# A nanobody against a FlgD/Vpr Ig-like domain

The starting design was a 123-residue nanobody set against the strands and a neighbouring loop of a FlgD/Vpr Ig-like domain-containing protein from Candidatus Marinimicrobia.

Target: MKIRHCCVIFNAAWSEGTDFITSINDEPDHILPIDHLVLRNYPNPFNPSTTLRYSLPEKSQVTLVIFDIRGNAIRTIKEGDLSSGWHEWLWDGRGESGQLVATGIYFARLQAGANSRVIKMVYLK

Starting nanobody: QVQLVESGGGLVQAGGSLRLSCAASGSISYFIRRGWYRQAPGKERELVAAINRGGKTNYADSVKGRFTISRDNAKNTVYLQMNSLKPEDTAVYYCNFMGFEEGSDSNEGREYWGKGTPVTVSS

Folding the sequences together gives this model.
Amino acid sequence: MKIRHCCVIFNAAWSEGTDFITSINDEPDHILPIDHLVLRNYPNPFNPSTTLRYSLPEKSQVTLVIFDIRGNAIRTIKEGDLSSGWHEWLWDGRGESGQLVATGIYFARLQAGANSRVIKMVYLK
Amino acid sequence: QVQLVESGGGLVQAGGSLRLSCAASGSISYFIRRGWYRQAPGKERELVAAINRGGKTNYADSVKGRFTISRDNAKNTVYLQMNSLKPEDTAVYYCNFMGFEEGSDSNEGREYWGKGTPVTVSS
Repeated sequence: MKIRHCCVIFNAAWSEGTDFITSINDEPDHILPIDHLVLRNYPNPFNPSTTLRYSLPEKSQVTLVIFDIRGNAIRTIKEGDLSSGWHEWLWDGRGESGQLVATGIYFARLQAGANSRVIKMVYLK
Repeated sequence: QVQLVESGGGLVQAGGSLRLSCAASGSISYFIRRGWYRQAPGKERELVAAINRGGKTNYADSVKGRFTISRDNAKNTVYLQMNSLKPEDTAVYYCNFMGFEEGSDSNEGREYWGKGTPVTVSS
């Protein structure tokens, strides 16, 4: 997913007698913190390195896992609590043993609290 | 659209057993990994058990020997047999299916979560 809608302006409604539980509108085009979890990688296809960039809408404990096409976890990164905002992690195309992976399709899964995001990545030598 | 529906949760005494089921409905998807997560109050959601496309299983250390994940591919269903339940197994259990859509050069993975089924294990 591209991040071309990464910033949302809440329409602030202030009115004396109306104390809304704020109903968050669809993302306006103004500068606000990203209000949803985002994950992407670049380059894609990659050889053999790719940078995962992800956004956290709030401080979260983060786990990143790389899976192969059979669903085996081949690399796991556990971060402690990370602040809201954008973060990066470089994957060098190696599994836990340090071996370069084969050409093919891989998945990165980001878990942040109760929310998660999955992307498909393509390794082409 | 794929929807996941969990069933089989409830209240059980310590030492008892429950079998959770998770059925996928909707269009056909290519799943590479299916599993169960749980979240107790005040804790992060954690993996309980997973089964990959080839049938290889993975379990959290806390449940090894007590829980068994299995699948029925014809019914698009995954099961979690939970034996010798302990109060610390009390949580909301969520099923998760992960995969991809064939033929796309899109950067999207496919992941689906159930709404969760509560399990309470009393002393």

CDR1 lay against target Phe67, Gly71 and Phe107, CDR2 held the loop around target Arg70, and CDR3 ran alongside target Ser116 to Lys120. Numbering is sequential along each chain, not by an antibody scheme. All structures and effects described here are a model's predictions, unverified by experiment. Each trial changed the best design so far, called the template.

## Around target Phe107

Trial 1 made F100D in CDR3, where the phenylalanine rested on target Phe107. By the model's reckoning, the variant was a stronger binder, and it became the template. Asp100 still touched that ring and added a salt bridge to target Lys120, the likely source of the gain.

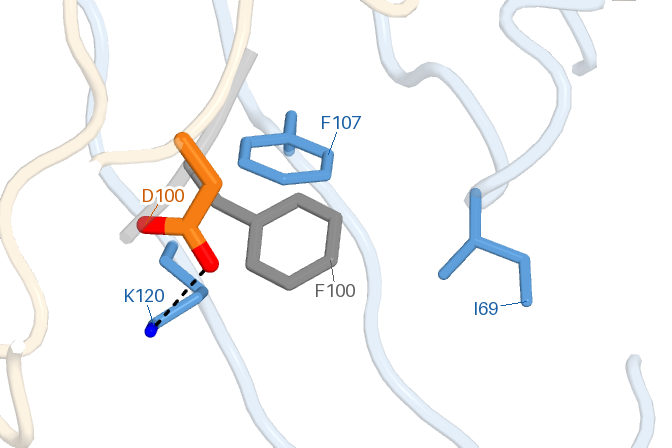
F100D near target Ile69, Phe107 and Lys120, with the old side chain gray, the new one orange and target residues blue. In every panel, a dashed line is a polar contact in that particular model; only those that persist from model to model count as bonds in the text.

Trial 2 made Y30I+R34M+D100F. Tyr30 grazed target Ile69, Arg34 had no lasting contact, and Asp100 paired with target Lys120. Predicted affinity improved, and all three changes were kept. The restored Phe100 lay against target Ile69 and Phe107, and binder Arg53 gained a backbone hydrogen bond from reaching target Ile69. Neither Ile30 nor Met34 held the target, so their joint benefit over the start was probably indirect.

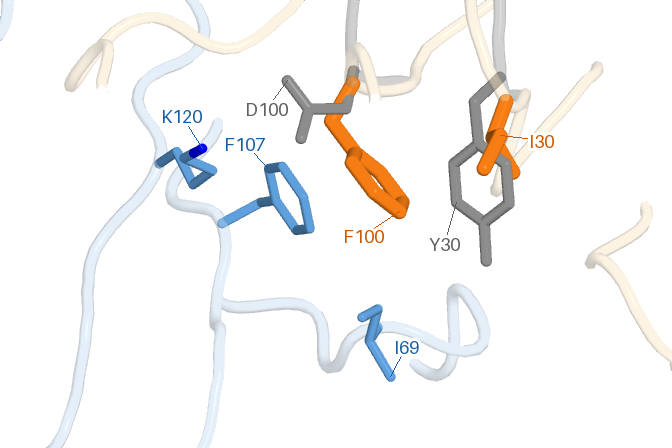
D100F and Y30I with target Ile69, Phe107 and Lys120.

Trial 3 made I30Y+R33W+R110K. Binder Ile30 and Arg110 had no stable contacts, while Arg33 touched target Phe67 near the like charge of target Arg109. With these in place, the model had the binder greatly underperforming the template. Tyr30 reached target Phe107 and Trp33 stayed on Phe67, but the pose shifted and binder Ile32 left target Gly71. Added bulk may have displaced CDR1.

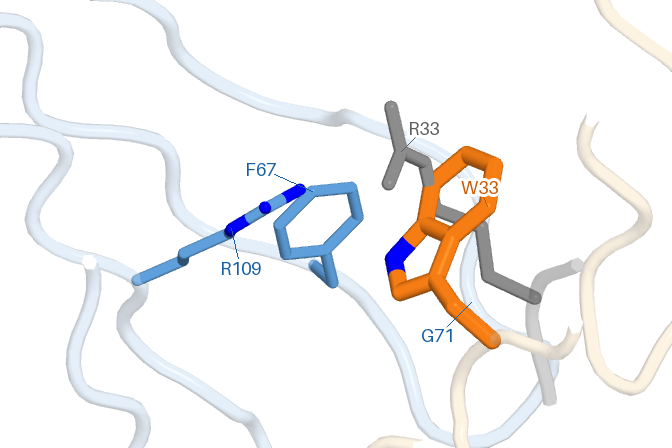
R33W with target Phe67, Gly71 and Arg109.

Trial 4 made I32L+F100V+S106G+G109L. Ile32 touched target Gly71 and Phe107, and Phe100 touched target Ile69 and Phe107. Binder Ser106 and Gly109 made backbone hydrogen bonds to target Lys120 and Val118, respectively. The predicted bond with the target was far weaker than in the template. The variant could not be placed reliably, leaving the cause unresolved.

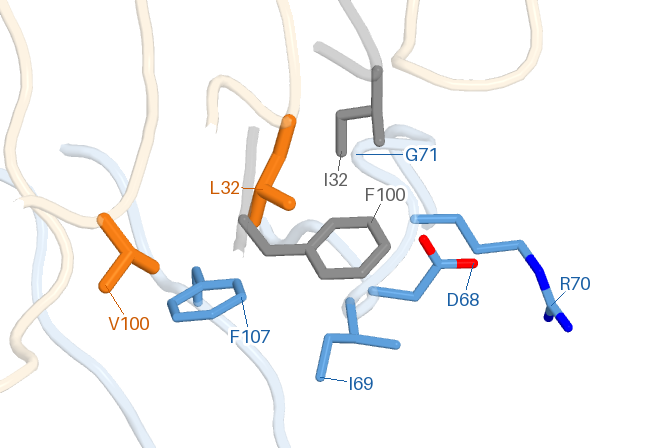
I32L and F100V with target Asp68 to Gly71 and Phe107.

Trial 5 made I32L alone, at the contact with target Gly71 and Phe107. The model judged this a far weaker binder. Leu32 touched target Ile69 instead of Gly71, and binder Met98 lost target Phe107. Moving the side chain's branch point apparently disturbed the packing in this template.

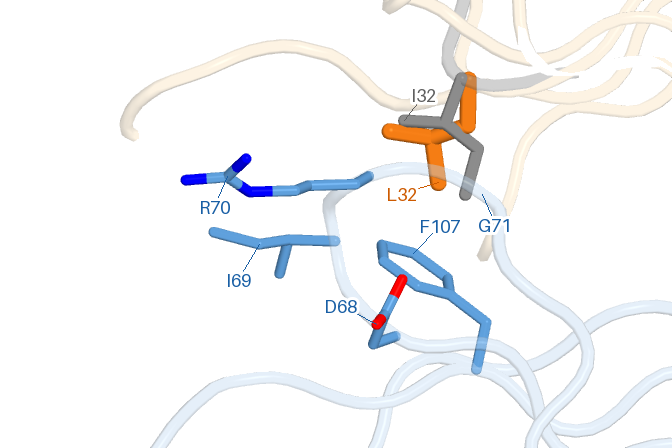
I32L with target Asp68 to Gly71 and Phe107.

## The target's edge strand and Arg70 loop

Trial 6 made R110K in CDR3, where the arginine had no persistent target contact. Computed affinity was essentially unchanged, and the template stayed. Lysine kept the charge and likewise engaged nothing, suggesting that trial 3's loss involved its CDR1 changes.

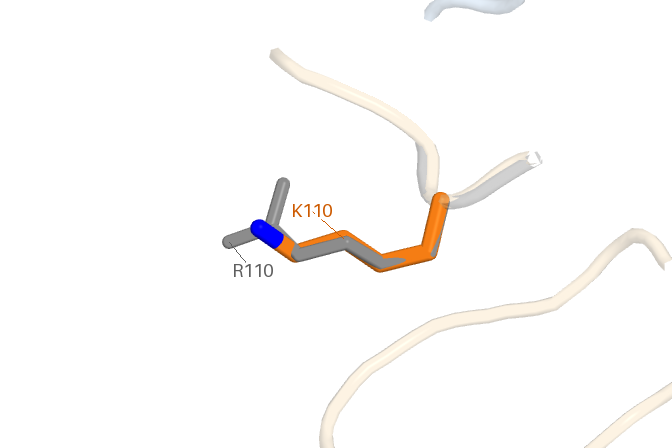
R110K, with no target residue close enough to draw.

Trial 7 made R33I+K56Q+S106D+E111K. Arg33 met target Phe67, Lys56 brushed target Asn72, and Ser106 hydrogen-bonded to target Lys120. Glu111 formed a salt bridge with target Arg109, hydrogen-bonded to Ser116 and touched Val118. The resulting binder was predicted to fall far short of the template, and no dependable pose emerged. Lysine facing target Arg109 would replace attraction with repulsion, though the other changes may have contributed.

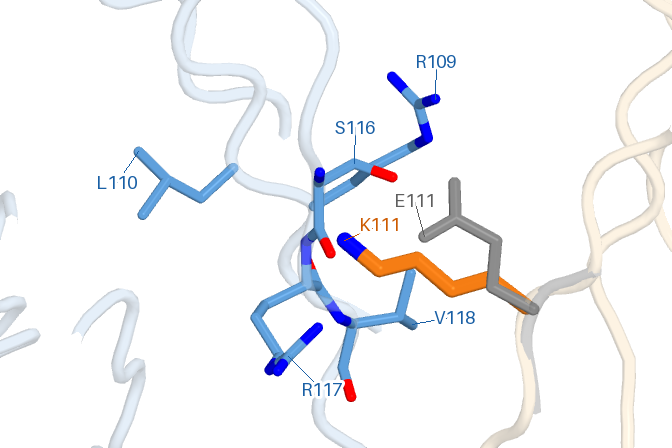
E111K, laid onto the template's pose, with target Arg109, Ser116 and Val118.

Trial 8 made R53L in CDR2. The arginine lay against target Arg70, shared a backbone hydrogen bond with it, and also bonded to the backbone of target Ile69. The modelled association was weaker than the template's. Leu53 kept the Arg70 contacts but lost the Ile69 bond, probably because a hydrocarbon side chain cannot donate one.

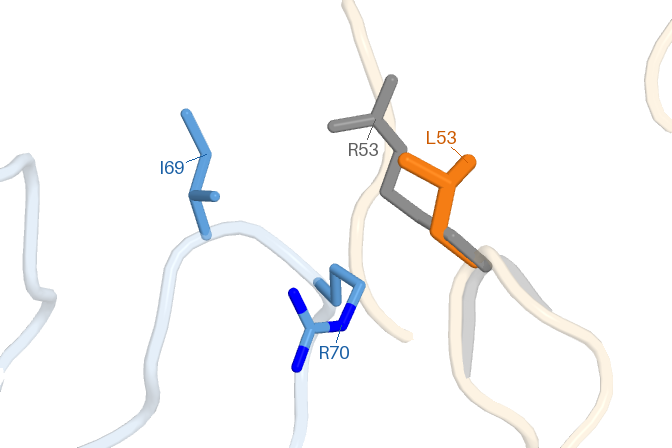
R53L with target Ile69 and Arg70.

Trial 9 made R33N+M98L+N107Q. Arg33 touched target Phe67, Met98 lay among target Phe67, Phe107 and Val118, and binder Asn107 hydrogen-bonded to the backbone of target Lys120. By the model's estimate, the variant was a much weaker binder. Asn33 bonded to the backbone of target Gly71 and Gln107 reached target Asn41, but Asn33 left target Phe67 and Leu98 missed target Phe107. The new polar contacts seemingly could not repay the lost aromatic packing.

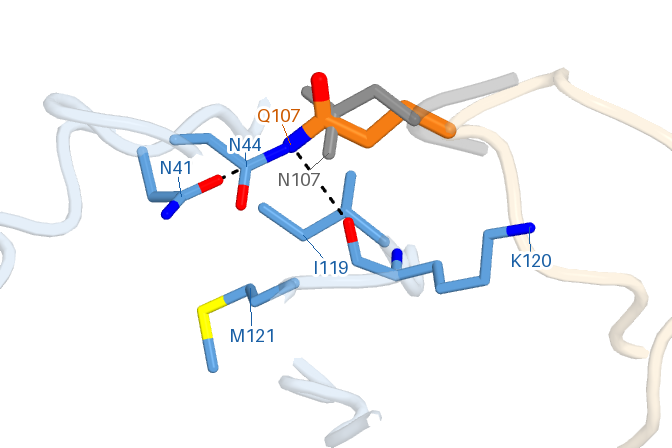
N107Q with target Asn41, Asn44 and Lys120.

## The hydrophobic patch and its charged rim

Trial 10 made I32L+N96W+F100D+R110K. Ile32 touched target Gly71 and Phe107, Asn96 skimmed target Arg109, Phe100 met target Ile69 and Phe107, and Arg110 was unengaged. Predicted affinity rose, and this variant became the template.

Leu32 now spanned target Ile69, Gly71 and Phe107. Trp96 lay against target Arg109, a favourable partner for an aromatic ring, and Asp100 paired with target Lys120. Lys110 stretched across target Phe107, Val118, Ile119 and Lys120, while binder Ile30 reached target Ile105 and Phe107. Since I32L alone had been harmful and R110K neutral, the gain likely reflected collective repacking, perhaps using room vacated by Phe100.

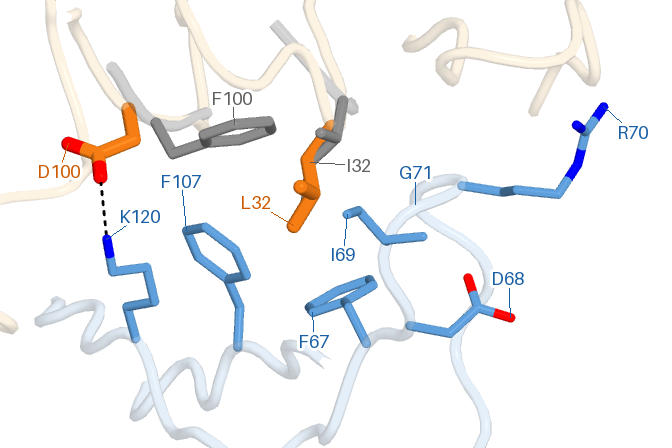
I32L and F100D with target Phe67 to Gly71, Phe107 and Lys120.

Trial 11 made L32F+R33F+E111R. Leu32 covered target Ile69, Gly71 and Phe107. Arg33 touched target Phe67 and hydrogen-bonded to the Gly71 backbone, and Glu111 paired with target Arg109. With these changes, the binder was computed to trail the template badly and had no credible placement. Crowding in CDR1 and repulsion from target Arg109 were both plausible causes.

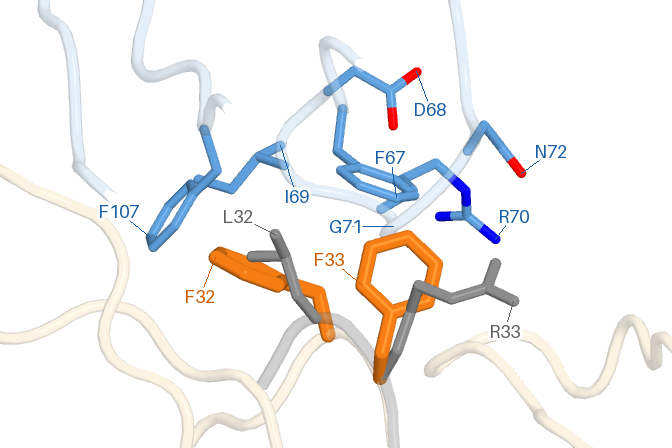
L32F and R33F, laid onto the template's pose, with target Phe67 to Asn72 and Phe107.

Trial 12 made L32I+R33I+N107P, altering the same CDR1 pair and the asparagine that lay against target Lys120. The predicted bond was weaker than in the template. Both isoleucines preserved the packing partners, and Pro107 kept a backbone hydrogen bond to target Lys120. However, the hydrogen bond to target Gly71 vanished, binder Ile30 lost its contacts and Lys110 left target Phe107, which together may explain the decline.

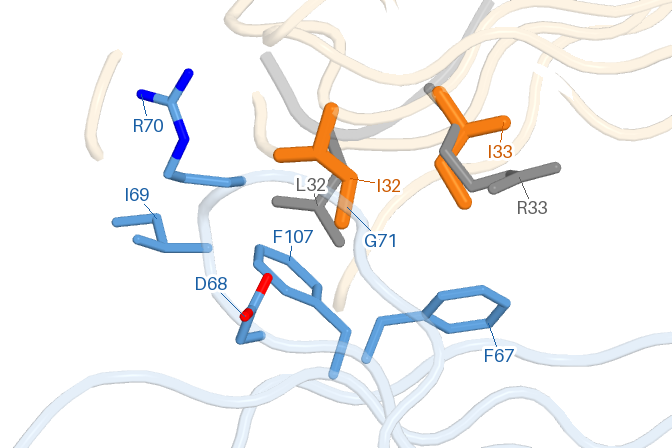
L32I and R33I with target Phe67 to Gly71 and Phe107.

## The target's basic residues

Trial 13 made E111W, replacing the glutamate that engaged target Arg109, Ser116 and Val118. The model rated the variant a far weaker binder and found no convincing pose. Tryptophan is bulky and cannot form a salt bridge, so this site probably needed the smaller, charged glutamate.

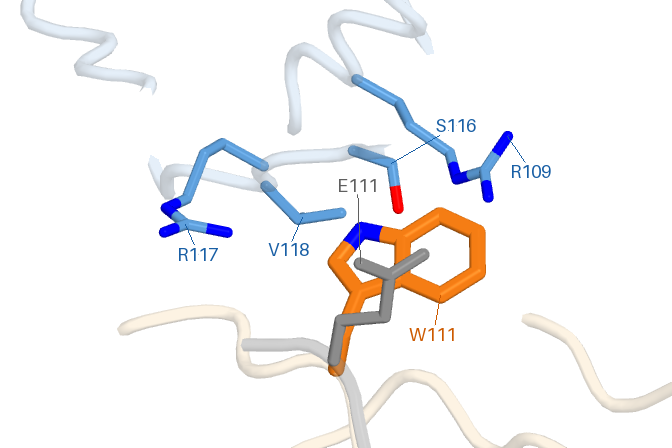
E111W, laid onto the template's pose, with target Arg109 and Ser116 to Val118.

Trial 14 made E108K. The glutamate formed a salt bridge with target Arg40 and touched target Ile119. Expected affinity fell sharply, and the binder's position became uncertain. Reversing the charge presumably turned an anchor into a repulsion.

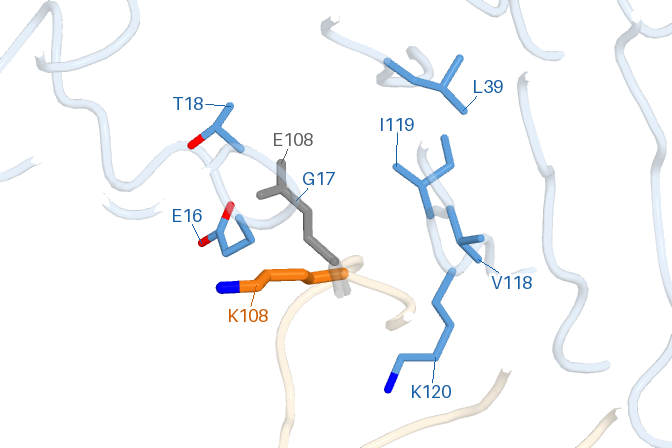
E108K with target Leu39 and Val118 to Lys120.

## The target loop from Ile69 to Asn72

Trial 15 made L32G+N52T+R53K+G54R. Leu32 bridged target Ile69, Gly71 and Phe107, and Asn52 hydrogen-bonded to target Asn72 and the Arg70 backbone. Arg53 held target Arg70, which Gly54 only grazed. So altered, the binder was predicted to lag far behind the template, without a trustworthy pose. Glycine removed a hydrophobic side chain while much of CDR2's contact surface was replaced, and either could have been costly.

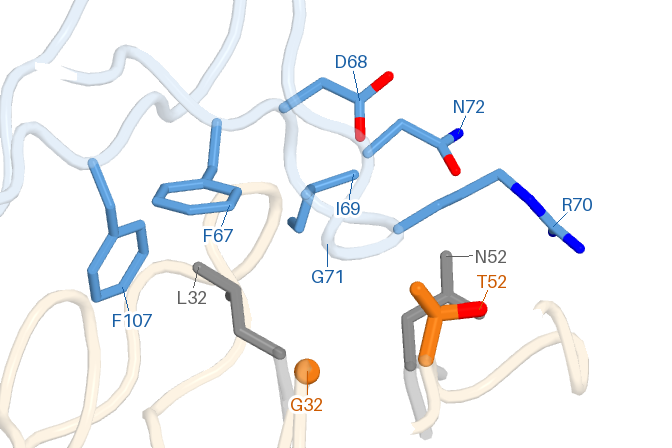
L32G and N52T, laid onto the template's pose, with target Phe67 to Asn72 and Phe107.

Trial 16 made F31Y+R53K+D100H+G109K. Phe31 lightly touched target Ile69, Arg53 held target Arg70, Asp100 paired with target Lys120, and binder Gly109 shared a backbone hydrogen bond with target Val118. The computed association was far weaker, and the model could not settle on a placement. Losing an acid and adding a lysine beside this basic surface may have contributed, but no change was isolated.

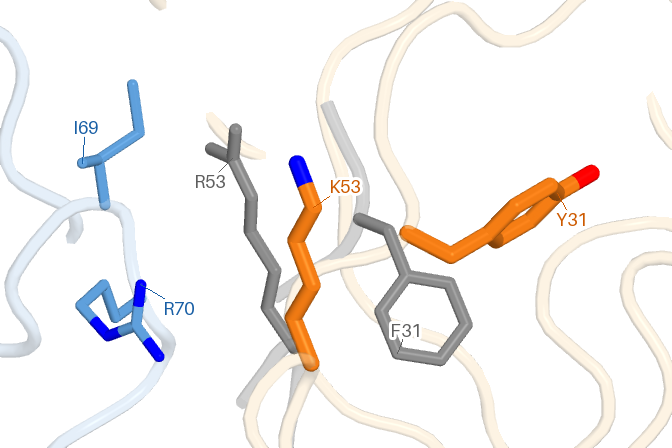
R53K and F31Y, laid onto the template's pose, with target Ile69 and Arg70.

Trial 17 made L32Y, where leucine fitted among target Ile69, Gly71 and Phe107. By the model's reckoning, this was a far weaker binder. Tyr32 lost target Gly71, binder Ile30 lost target Ile105 and Phe107, and binder Arg53 no longer lay against target Arg70. The larger ring likely pushed its neighbours away.

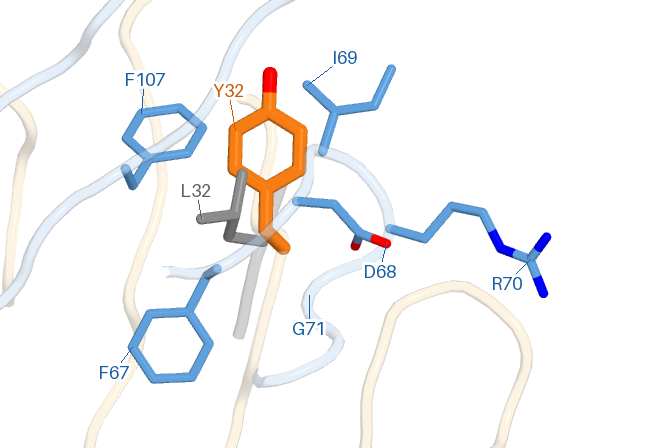
L32Y with target Asp68 to Gly71 and Phe107.

## What the target wants from a binder

The best design came from trial 10 and carried Y30I+I32L+R34M+N96W+F100D+R110K. It was predicted to bind far better than the start, although its modelled interface was only moderately certain.

Final nanobody: QVQLVESGGGLVQAGGSLRLSCAASGSISIFLRMGWYRQAPGKERELVAAINRGGKTNYADSVKGRFTISRDNAKNTVYLQMNSLKPEDTAVYYCWFMGDEEGSDSNEGKEYWGKGTPVTVSS

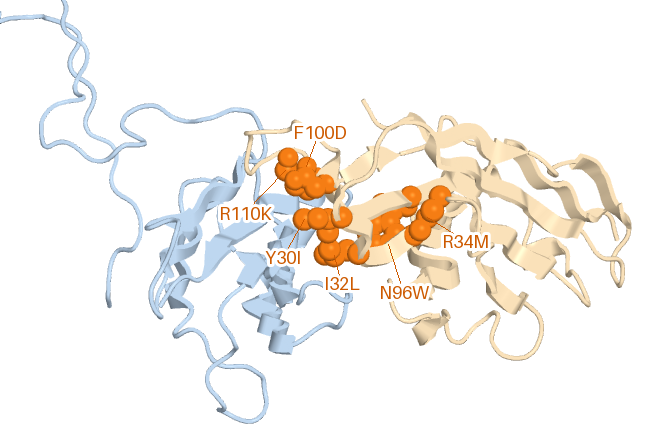
The final complex, with the target pale blue, the binder pale orange and side chains that differ from the start as orange spheres.

The predictions favor aliphatic packing over target Phe67, Ile69, Ile105, Phe107 and Val118, supplied by binder Ile30, Leu32, Met98 and the long chain of Lys110. Position 32 suited leucine or isoleucine depending on its neighbours, and tyrosine fared poorly there.

Around this patch, they favor acids facing the target's bases: binder Glu108 with Arg40, Glu111 with Arg109, and Asp100 with Lys120. Single changes support all three, although phenylalanine also served at position 100. Binder Trp96 added a ring against target Arg109, but was never tested alone.

The favored design also held the target's backbone, with binder Arg33, Asn52 and Arg53 at the Arg70 loop, and binder Asn107 and Gly109 along the edge strand. The predictions argue against removing these hydrogen-bonding groups, crowding positions 32 and 33 with rings, or giving up the glutamates at 108 and 111.